Designing a minibinder against an Aurantimonas response regulator

The target, a DNA-binding NtrC family response regulator from Aurantimonas, or possibly one domain of it: MSSMLVEASVDFSGRSILIIEDEALIAMEMQEAIEAAGGTVIGPAPSVREAMALIDAGHAIDAAILDIRLSDGISIEVAQRLKSSGVPLIFVTGYDGWHMPGDLEDVPVHRKPNDPENVVRVLFDTWRRVRE

The starting design, an 83-residue minibinder: HDDDDDEELEEFIEAALRILRRRARRLMRRARRRGDDDFTEDDIRRELRRFLKKGLRLIFSDPRRIQRLTDEIVDRVMREMFN

Co-folded model of the target and the binder:
């Protein structure tokens, strides 16, 4: 199966990636992995409020990684805002007690703990699919 | 409040331990795949200290507290992994 697929090297050169994560060390690992792939990080934003402020500031956001549970609430509203703007996104979370709204049912959800290199590859595959 | 600060610090330390153990295992796997016999326990300690200090500077401003926490957490991870 996988031998029939040619995986492209992860390459975010010239792309800006929003990271929404309230655990600083996790956010740093994700940032390092994005930068290793050539990308630039917007944020990391530790809260719904700060994430919305970054989006409202008019940054060109090419893709996003979100935890569902943040210090000031649930990131569903942020995800809906990003998706309605055509921004590819994934969730990475350890939180189980929520229900995904219908407009986000096709957004990939990955559980913590997760290796940052795997998270960045999943995001790259998601971003590529949207561009197709 | 002091009690809330203690709980937040404890949660941070637990997360740091999990993240650093995982990071150390990744470094060791990478070195093995490369056949890097020169990659040592000291290289792992140095990378964990660099990473954790950077994260602690996002939360704390006191250099002595940053140094103390870095030493305590990294030493604990290294002892758990390398005795």
């Amino acid at each position: 199966m996988s031998s029939m697929l040619v995986e492209a090297s992860v390459d975010f050169s010239g792309r800006s990636i929003l990271i929404i994560e309230d655990e600083a060390l996790i956010a740093m690992e994700m940032q390092e992995a994005i930068e290793a792939a050539g990308g630039t990080v917007i944020g990391p934003a530790p809260s719904v409020r700060e994430a919305m402020a970054l989006i409202d500031a008019g940054h060109a956001i090419d893709a996003a990684i979100l935890d569902i549970r943040l210090s000031d609430g649930i990131s569903i509203e942020v995800a809906q805002r990003l998706k309605s703007s055509g921004v590819p996104l994934i969730f990475v979370t350890g939180y189980d007690g929520w229900h995904m709204p219908g407009d986000l049912e096709d957004v990939p959800v990955h559980r913590k703990p997760n290796d940052p290199e795997n998270v960045v590859r999943v995001l790259f595959d998601t971003w590529r699919r949207v561009r197709e | 409040h002091d009690d809330d600060d203690d709980e937040e610090l404890e949660e941070f330390i637990e997360a740091a331990l999990r993240i650093l153990r995982r990071r150390a295992r990744r470094l060791m796997r990478r070195a093995r795949r490369r056949g890097d016999d020169d990659f040592t326990e000291d290289d792992i300690r140095r990378e964990l200290r660099r990473f954790l200090k950077k994260g602690l500077r996002l939360i704390f401003s006191d250099p002595r507290r940053i140094q103390r926490l870095t030493d305590e957490i990294v030493d604990r991870v290294m002892r758990e992994m390398f005795n």

The target site combines helical residues (Ala24, Leu25, Ile26, Met28, Glu29, Glu32, Pro116 and Glu117) with loop residues (Glu23, Pro113, Asn114 and Asp115), so it is partly hydrophobic and partly acidic. The binder meets it with helices 1 and 2. All structures and binding effects here are model predictions, and experiments might show otherwise. Each variant is made from the best design so far, called the template, and compared with it.

1. Problem: What does F51V do in binder helix 2? Solution: The variant ranks about the same, and the template stays. Phe51 lies against target Leu25, Met28, Glu29 and Glu32, whereas the smaller valine only grazes Met28, Gln31 and Glu35. The binder also docks differently, so the tie need not mean that the ring is dispensable in the original pose.

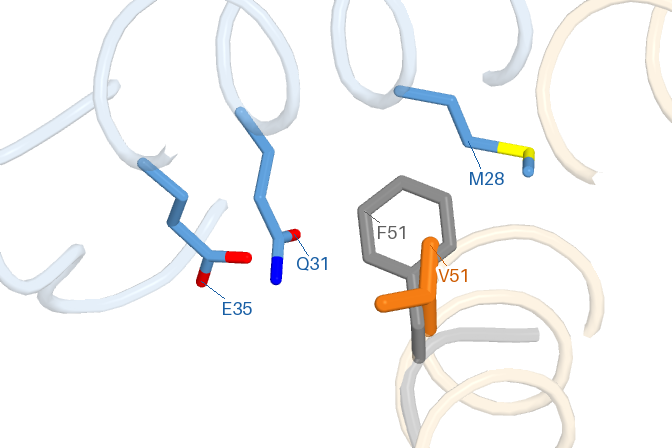
F51V near target Met28, Gln31 and Glu35, with the old binder laid onto the new pose (old side chain gray, new orange, target residues blue). Throughout, dashed lines are the polar contacts of just the one model drawn; the text follows the consensus of the predictions, so the two can differ.

2. Problem: How does F51W+G55A, both in helix 2, fare? Solution: It ranks far worse and is dropped. The variant cannot be placed reliably on the target. Binder Phe51 and Gly55 both face target Leu25 and Met28, so enlarging them together may crowd that patch, though neither substitution can be blamed individually.

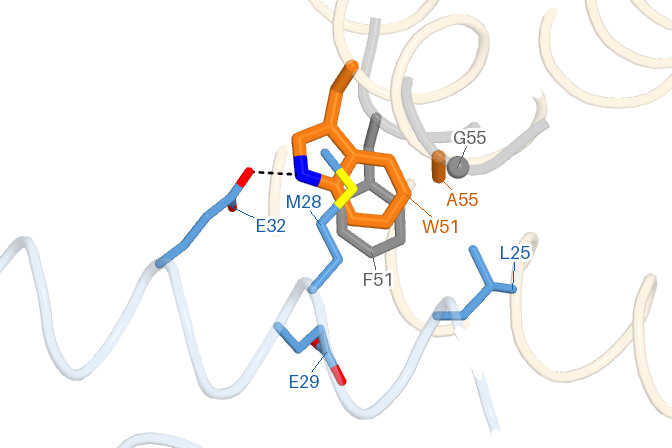
F51W+G55A with target Leu25, Met28, Glu29 and Glu32.

3. Problem: What follows from L52I+G55A in the same helix? Solution: The pair is predicted to impair binding and is discarded. Ala55 presses on target Leu25 and Met28, which glycine only brushed, but Ile52 largely gives up leucine's contact with Leu25. Binder Ala16, Leu58 and Ile59 gain packing, while Phe51 leaves target Leu25, Ile19 leaves target Ile26, and Arg26 loses its salt bridge to target Glu29. The new packing seems to displace more useful contacts.

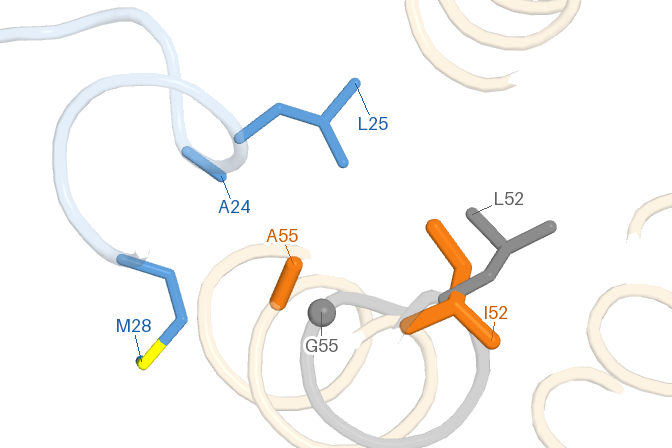
L52I+G55A with target Ala24, Leu25 and Met28.

4. Problem: What is the effect of A15S in helix 1? Solution: This variant ranks better and becomes the template. Alanine and serine both make only light contact with target Glu23, so the contacts do not explain the gain. A hydroxyl may simply be a more suitable neighbor for a carboxylate than a methyl group is.

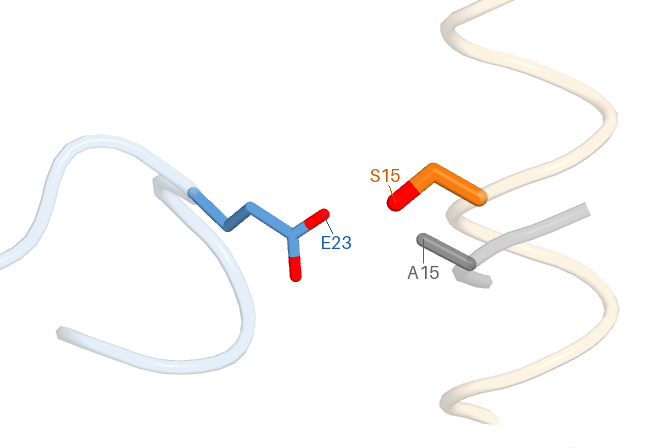
A15S beside target Glu23.

5. Problem: How does R26A+R29E, further along helix 1, compare? Solution: It is predicted to impair binding greatly, so the template stands. Binder Arg26 pairs with target Glu29 and rests on Asp115 and Pro116, while binder Arg29 pairs with target Asp115. Neither replacement holds a lasting contact, and binder Arg22 and Leu52 lose packing too. Removing positive charge and adding negative charge probably suits this acidic surface poorly.

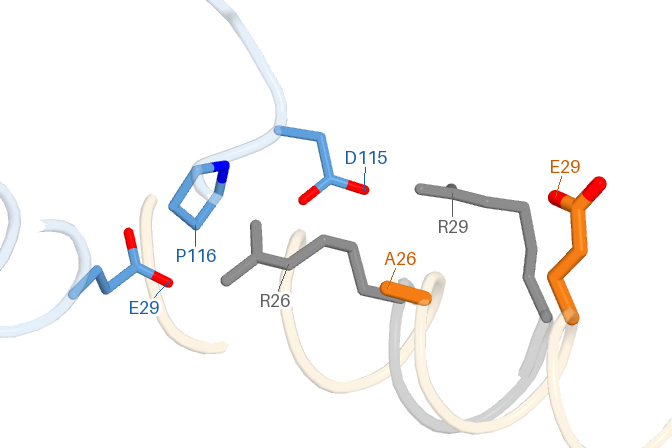
R26A+R29E with target Glu29, Asp115 and Pro116.

6. Problem: What happens with R26K+L52R, spanning both helices? Solution: The variant ranks far worse and is set aside. No dependable pose emerges. Lysine keeps the charge that binder Arg26 offers target Glu29 but lacks its flat guanidinium group, and Arg52 puts a charge where leucine met the nonpolar target Leu25. Either could be responsible.

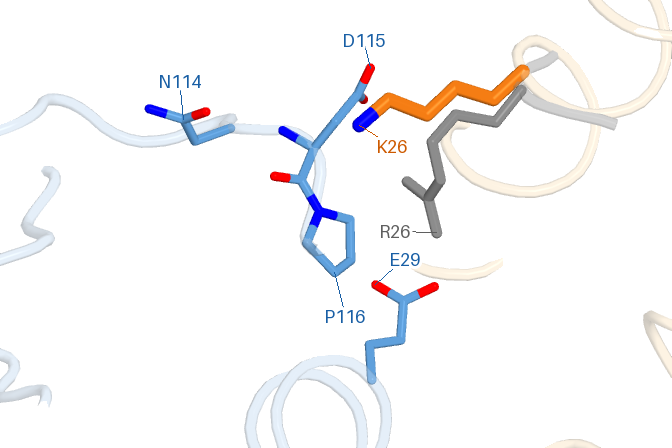
R26K near target Glu29, Asn114, Asp115 and Pro116, with the variant laid onto the earlier design's pose.

7. Problem: Where does F12L+I59V, again in both helices, rank? Solution: It ranks far worse, leaving the template in place. Leu12 still sits against target Leu25, and Val59 skims target Ala24 as isoleucine did. The losses lie elsewhere: binder Arg22 leaves target Pro113, and binder Arg26 and Arg29 leave target Asp115. Smaller side chains may let helix 1 settle differently, disturbing distant contacts.

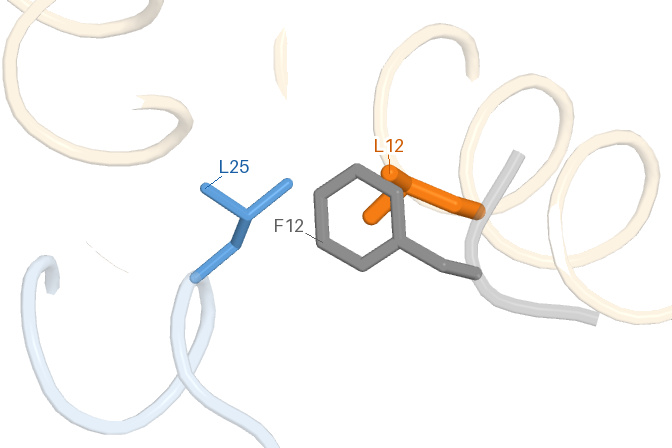
F12L against target Leu25.

8. Problem: What does R26H+L52F bring? Solution: Binding is predicted to be much impaired, and neither substitution is kept. Binder His26 touches target Asp115 but loses arginine's contacts with Glu29 and Pro116, plausibly because it is shorter and mostly neutral. Phe52 retains packing on target Leu25. Binder Lys54 gains a salt bridge to target Glu32, while binder Arg29 loses its bridge to Asp115.

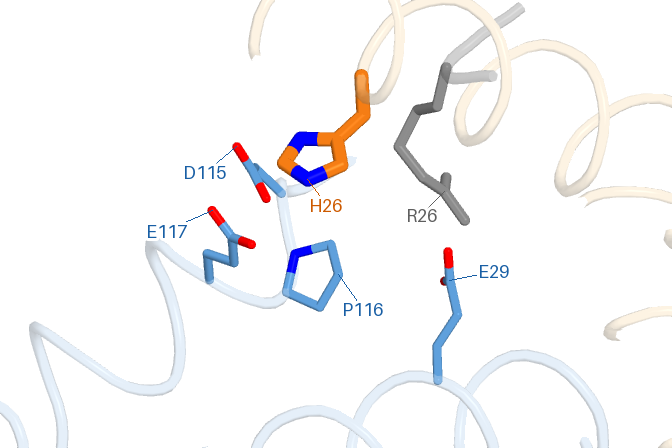
R26H with target Glu29, Asp115, Pro116 and Glu117.

9. Problem: How does S15R in helix 1 fare? Solution: The ranking is essentially unchanged, so serine stays. Arginine might seem a natural partner for target Glu23, which Ser15 lightly touches, but it lies against target Leu25 instead, in a different pose. Placing opposite charges nearby does not ensure that they pair.

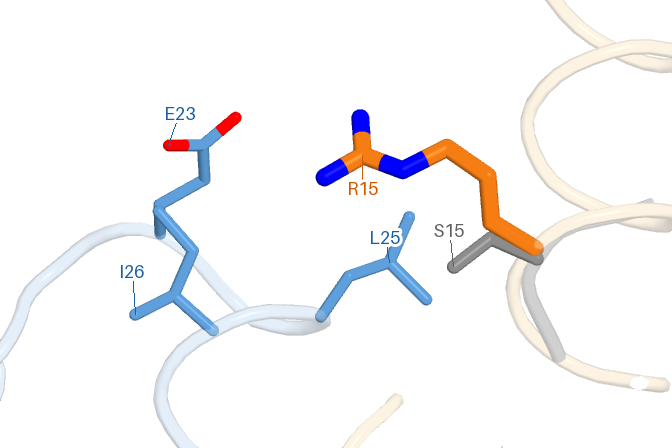
S15R near target Glu23, Leu25 and Ile26, with the old binder laid onto the new pose.

10. Problem: What comes of I19R in the same helix? Solution: The variant ranks far worse and is not carried forward. Arg19 keeps isoleucine's packing on target Leu25 and Ile26 and adds a salt bridge to Glu29. However, binder Arg23 loses its own bridge to that glutamate, and binder Arg22 and Arg26 lose packing on target Pro113 and Asp115. Although binder Leu58 and Ile59 gain contact with target Ala24, the new charge appears to compete for a partner already taken.

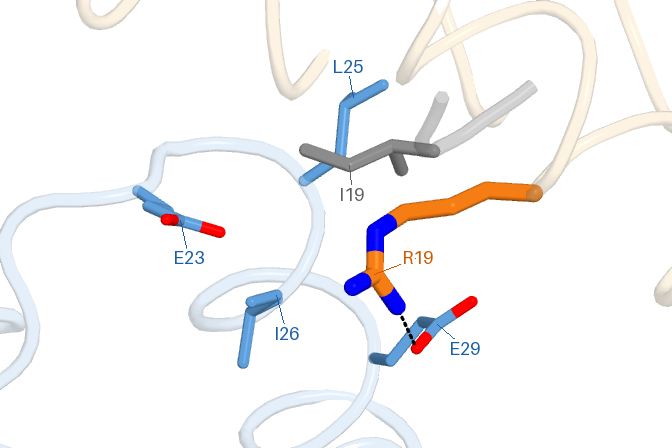
I19R with target Glu23, Leu25, Ile26 and Glu29.

11. Problem: How does F12V in helix 1 compare? Solution: It is predicted to impair binding, and Phe12 is retained. Valine no longer reaches target Leu25. Binder Ile59 gains contact with target Ala24, but binder Phe51, Arg22 and Arg26 lose packing on target Leu25, Pro113 and Asp115, respectively. Together with variant 7, this suggests that the large ring helps seat the binder.

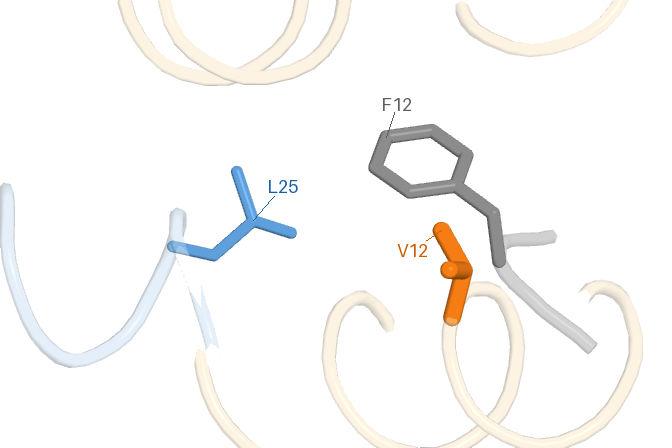
F12V near target Leu25.

12. Problem: What is the result of I19T+R23H, a turn apart in helix 1? Solution: The pair ranks far worse, and the template is unchanged. Thr19 keeps target Leu25 but loses Ile26. Binder Arg23 bridged target Glu29 and Glu32, whereas histidine merely brushes Glu32. Binder Lys54 picks up Glu32, and binder Arg26 loses packing on target Asp115. Reduced hydrophobic coverage and lost charge may both contribute.

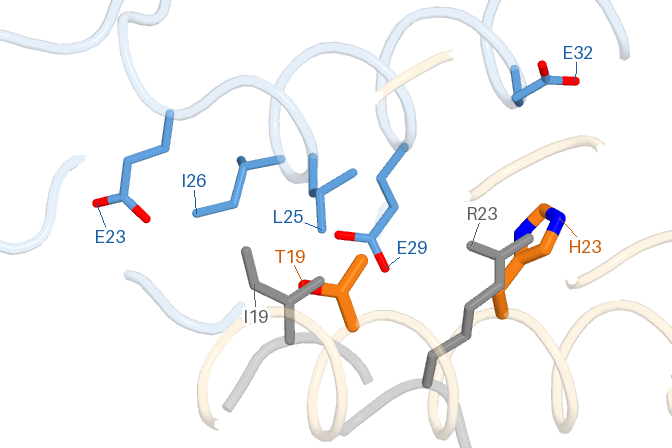
I19T+R23H with target Glu23, Leu25, Ile26, Glu29 and Glu32.

13. Problem: What does R18Q+R22I do in helix 1? Solution: It is predicted to improve binding and becomes the template. Binder Arg18 and Arg22 give up salt bridges to target Glu23 and Glu29. Gln18 just reaches target Pro113, while Ile22 packs against both Pro113 and Asp115. Binder Arg26 loses packing on Asp115, but binder Arg23 now lies against target Glu29, Arg29 pairs with target Glu117, and Ile59 meets target Ala24. Isoleucine may fit the proline-containing loop better and ease crowding among arginines, although neither substitution is tested alone.

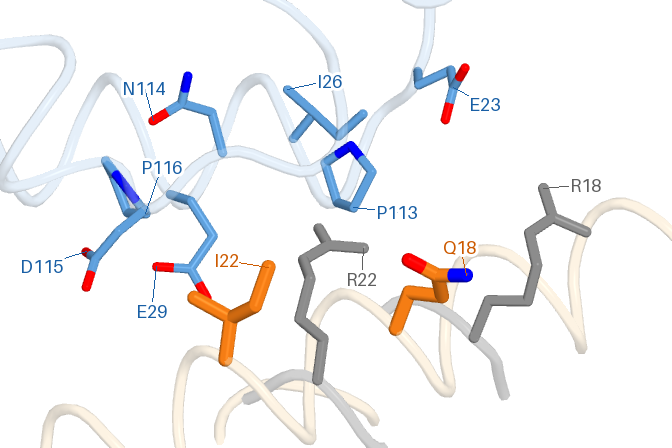
R18Q+R22I with target Glu23, Glu29, Pro113 and Asp115 among the residues drawn.

14. Problem: How does R30K, later in helix 1, fare? Solution: The variant ranks level with the template and is not adopted. Lys30 forms a salt bridge with target Glu117, which Arg30 only grazes in the template, but binder Arg29 loses its bridge to that residue. The exchange of partners plausibly cancels out.

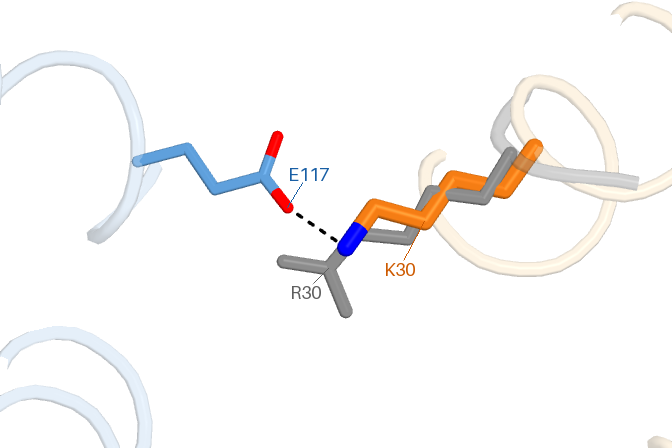
R30K beside target Glu117.

15. Problem: What follows from D42A+L58Q in helix 2? Solution: Predicted binding hardly changes, and the template stays. Binder position 42 has no persistent target contact with either side chain. Leu58 rests on target Met28, while the polar Gln58 only skims Ala24 and Met28, suggesting that this packing contributes little.

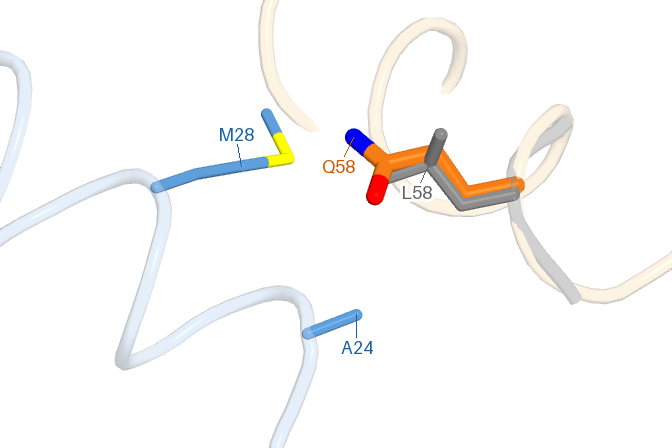
L58Q near target Ala24 and Met28.

16. Problem: Where does K54R+L58Q, also in helix 2, rank? Solution: It ranks about the same and is not kept. Arg54 preserves lysine's packing on target Met28 and adds a salt bridge to Glu32, but binder Arg50 loses its bridge to that glutamate, probably an even trade. Gln58 again makes only slight contact with target Ala24 and Met28.

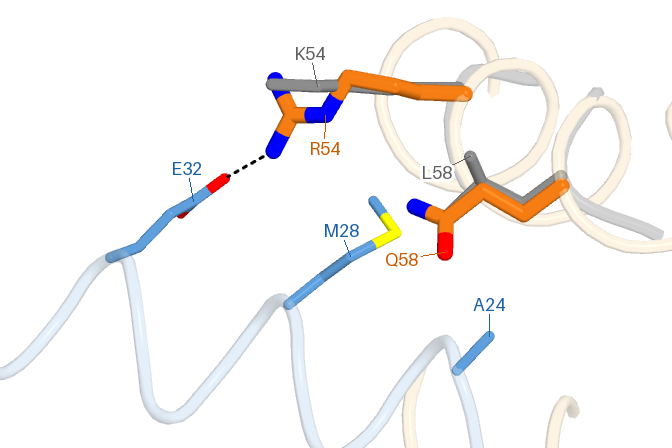
K54R+L58Q with target Ala24, Met28 and Glu32.

The best design overall is variant 13, which carries A15S+R18Q+R22I and ranks far better than the start: HDDDDDEELEEFIESALQILRIRARRLMRRARRRGDDDFTEDDIRRELRRFLKKGLRLIFSDPRRIQRLTDEIVDRVMREMFN

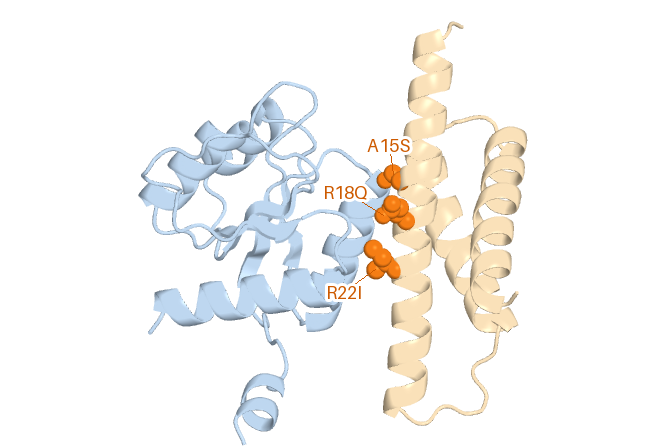
The whole final complex, with the target pale blue, the binder pale orange and side chains that differ from the start as orange spheres.

In this confidently modelled interface, the predictions favor hydrophobic coverage flanked by well-placed positive charges. Binder Phe12, Ile19, Phe51 and Leu52 surround target Leu25, with Ile19 also covering Ile26. Position 12 does best with its large ring and position 19 with isoleucine. Near the target's loops, the favored residues are Ser15, which hydrogen-bonds to target Glu23 in the final model, and the pair Gln18 and Ile22, the latter resting on Pro113 and Asp115.

The target's acids are met by arginines. Binder Arg23 pairs with Glu29 and Glu32, Arg26 with Glu29 and Asp115, Arg29 with Asp115 and Glu117, Arg33 with Glu117, and Arg50 with Glu32. Every variant replacing Arg23 or Arg26 ranks far worse, though each carries a second substitution. Binder positions 30, 42, 54 and 58 appear tolerant of the changes tried. Binder Glu47 remains close to the like-charged target Glu32, and its effect is untested.

The predictions argue against shrinking Phe12, enlarging positions 51 and 55 together, putting a charge at position 19, or stripping arginines from positions 23, 26 and 29. They also give no advantage to a new salt bridge that takes its partner from an existing one.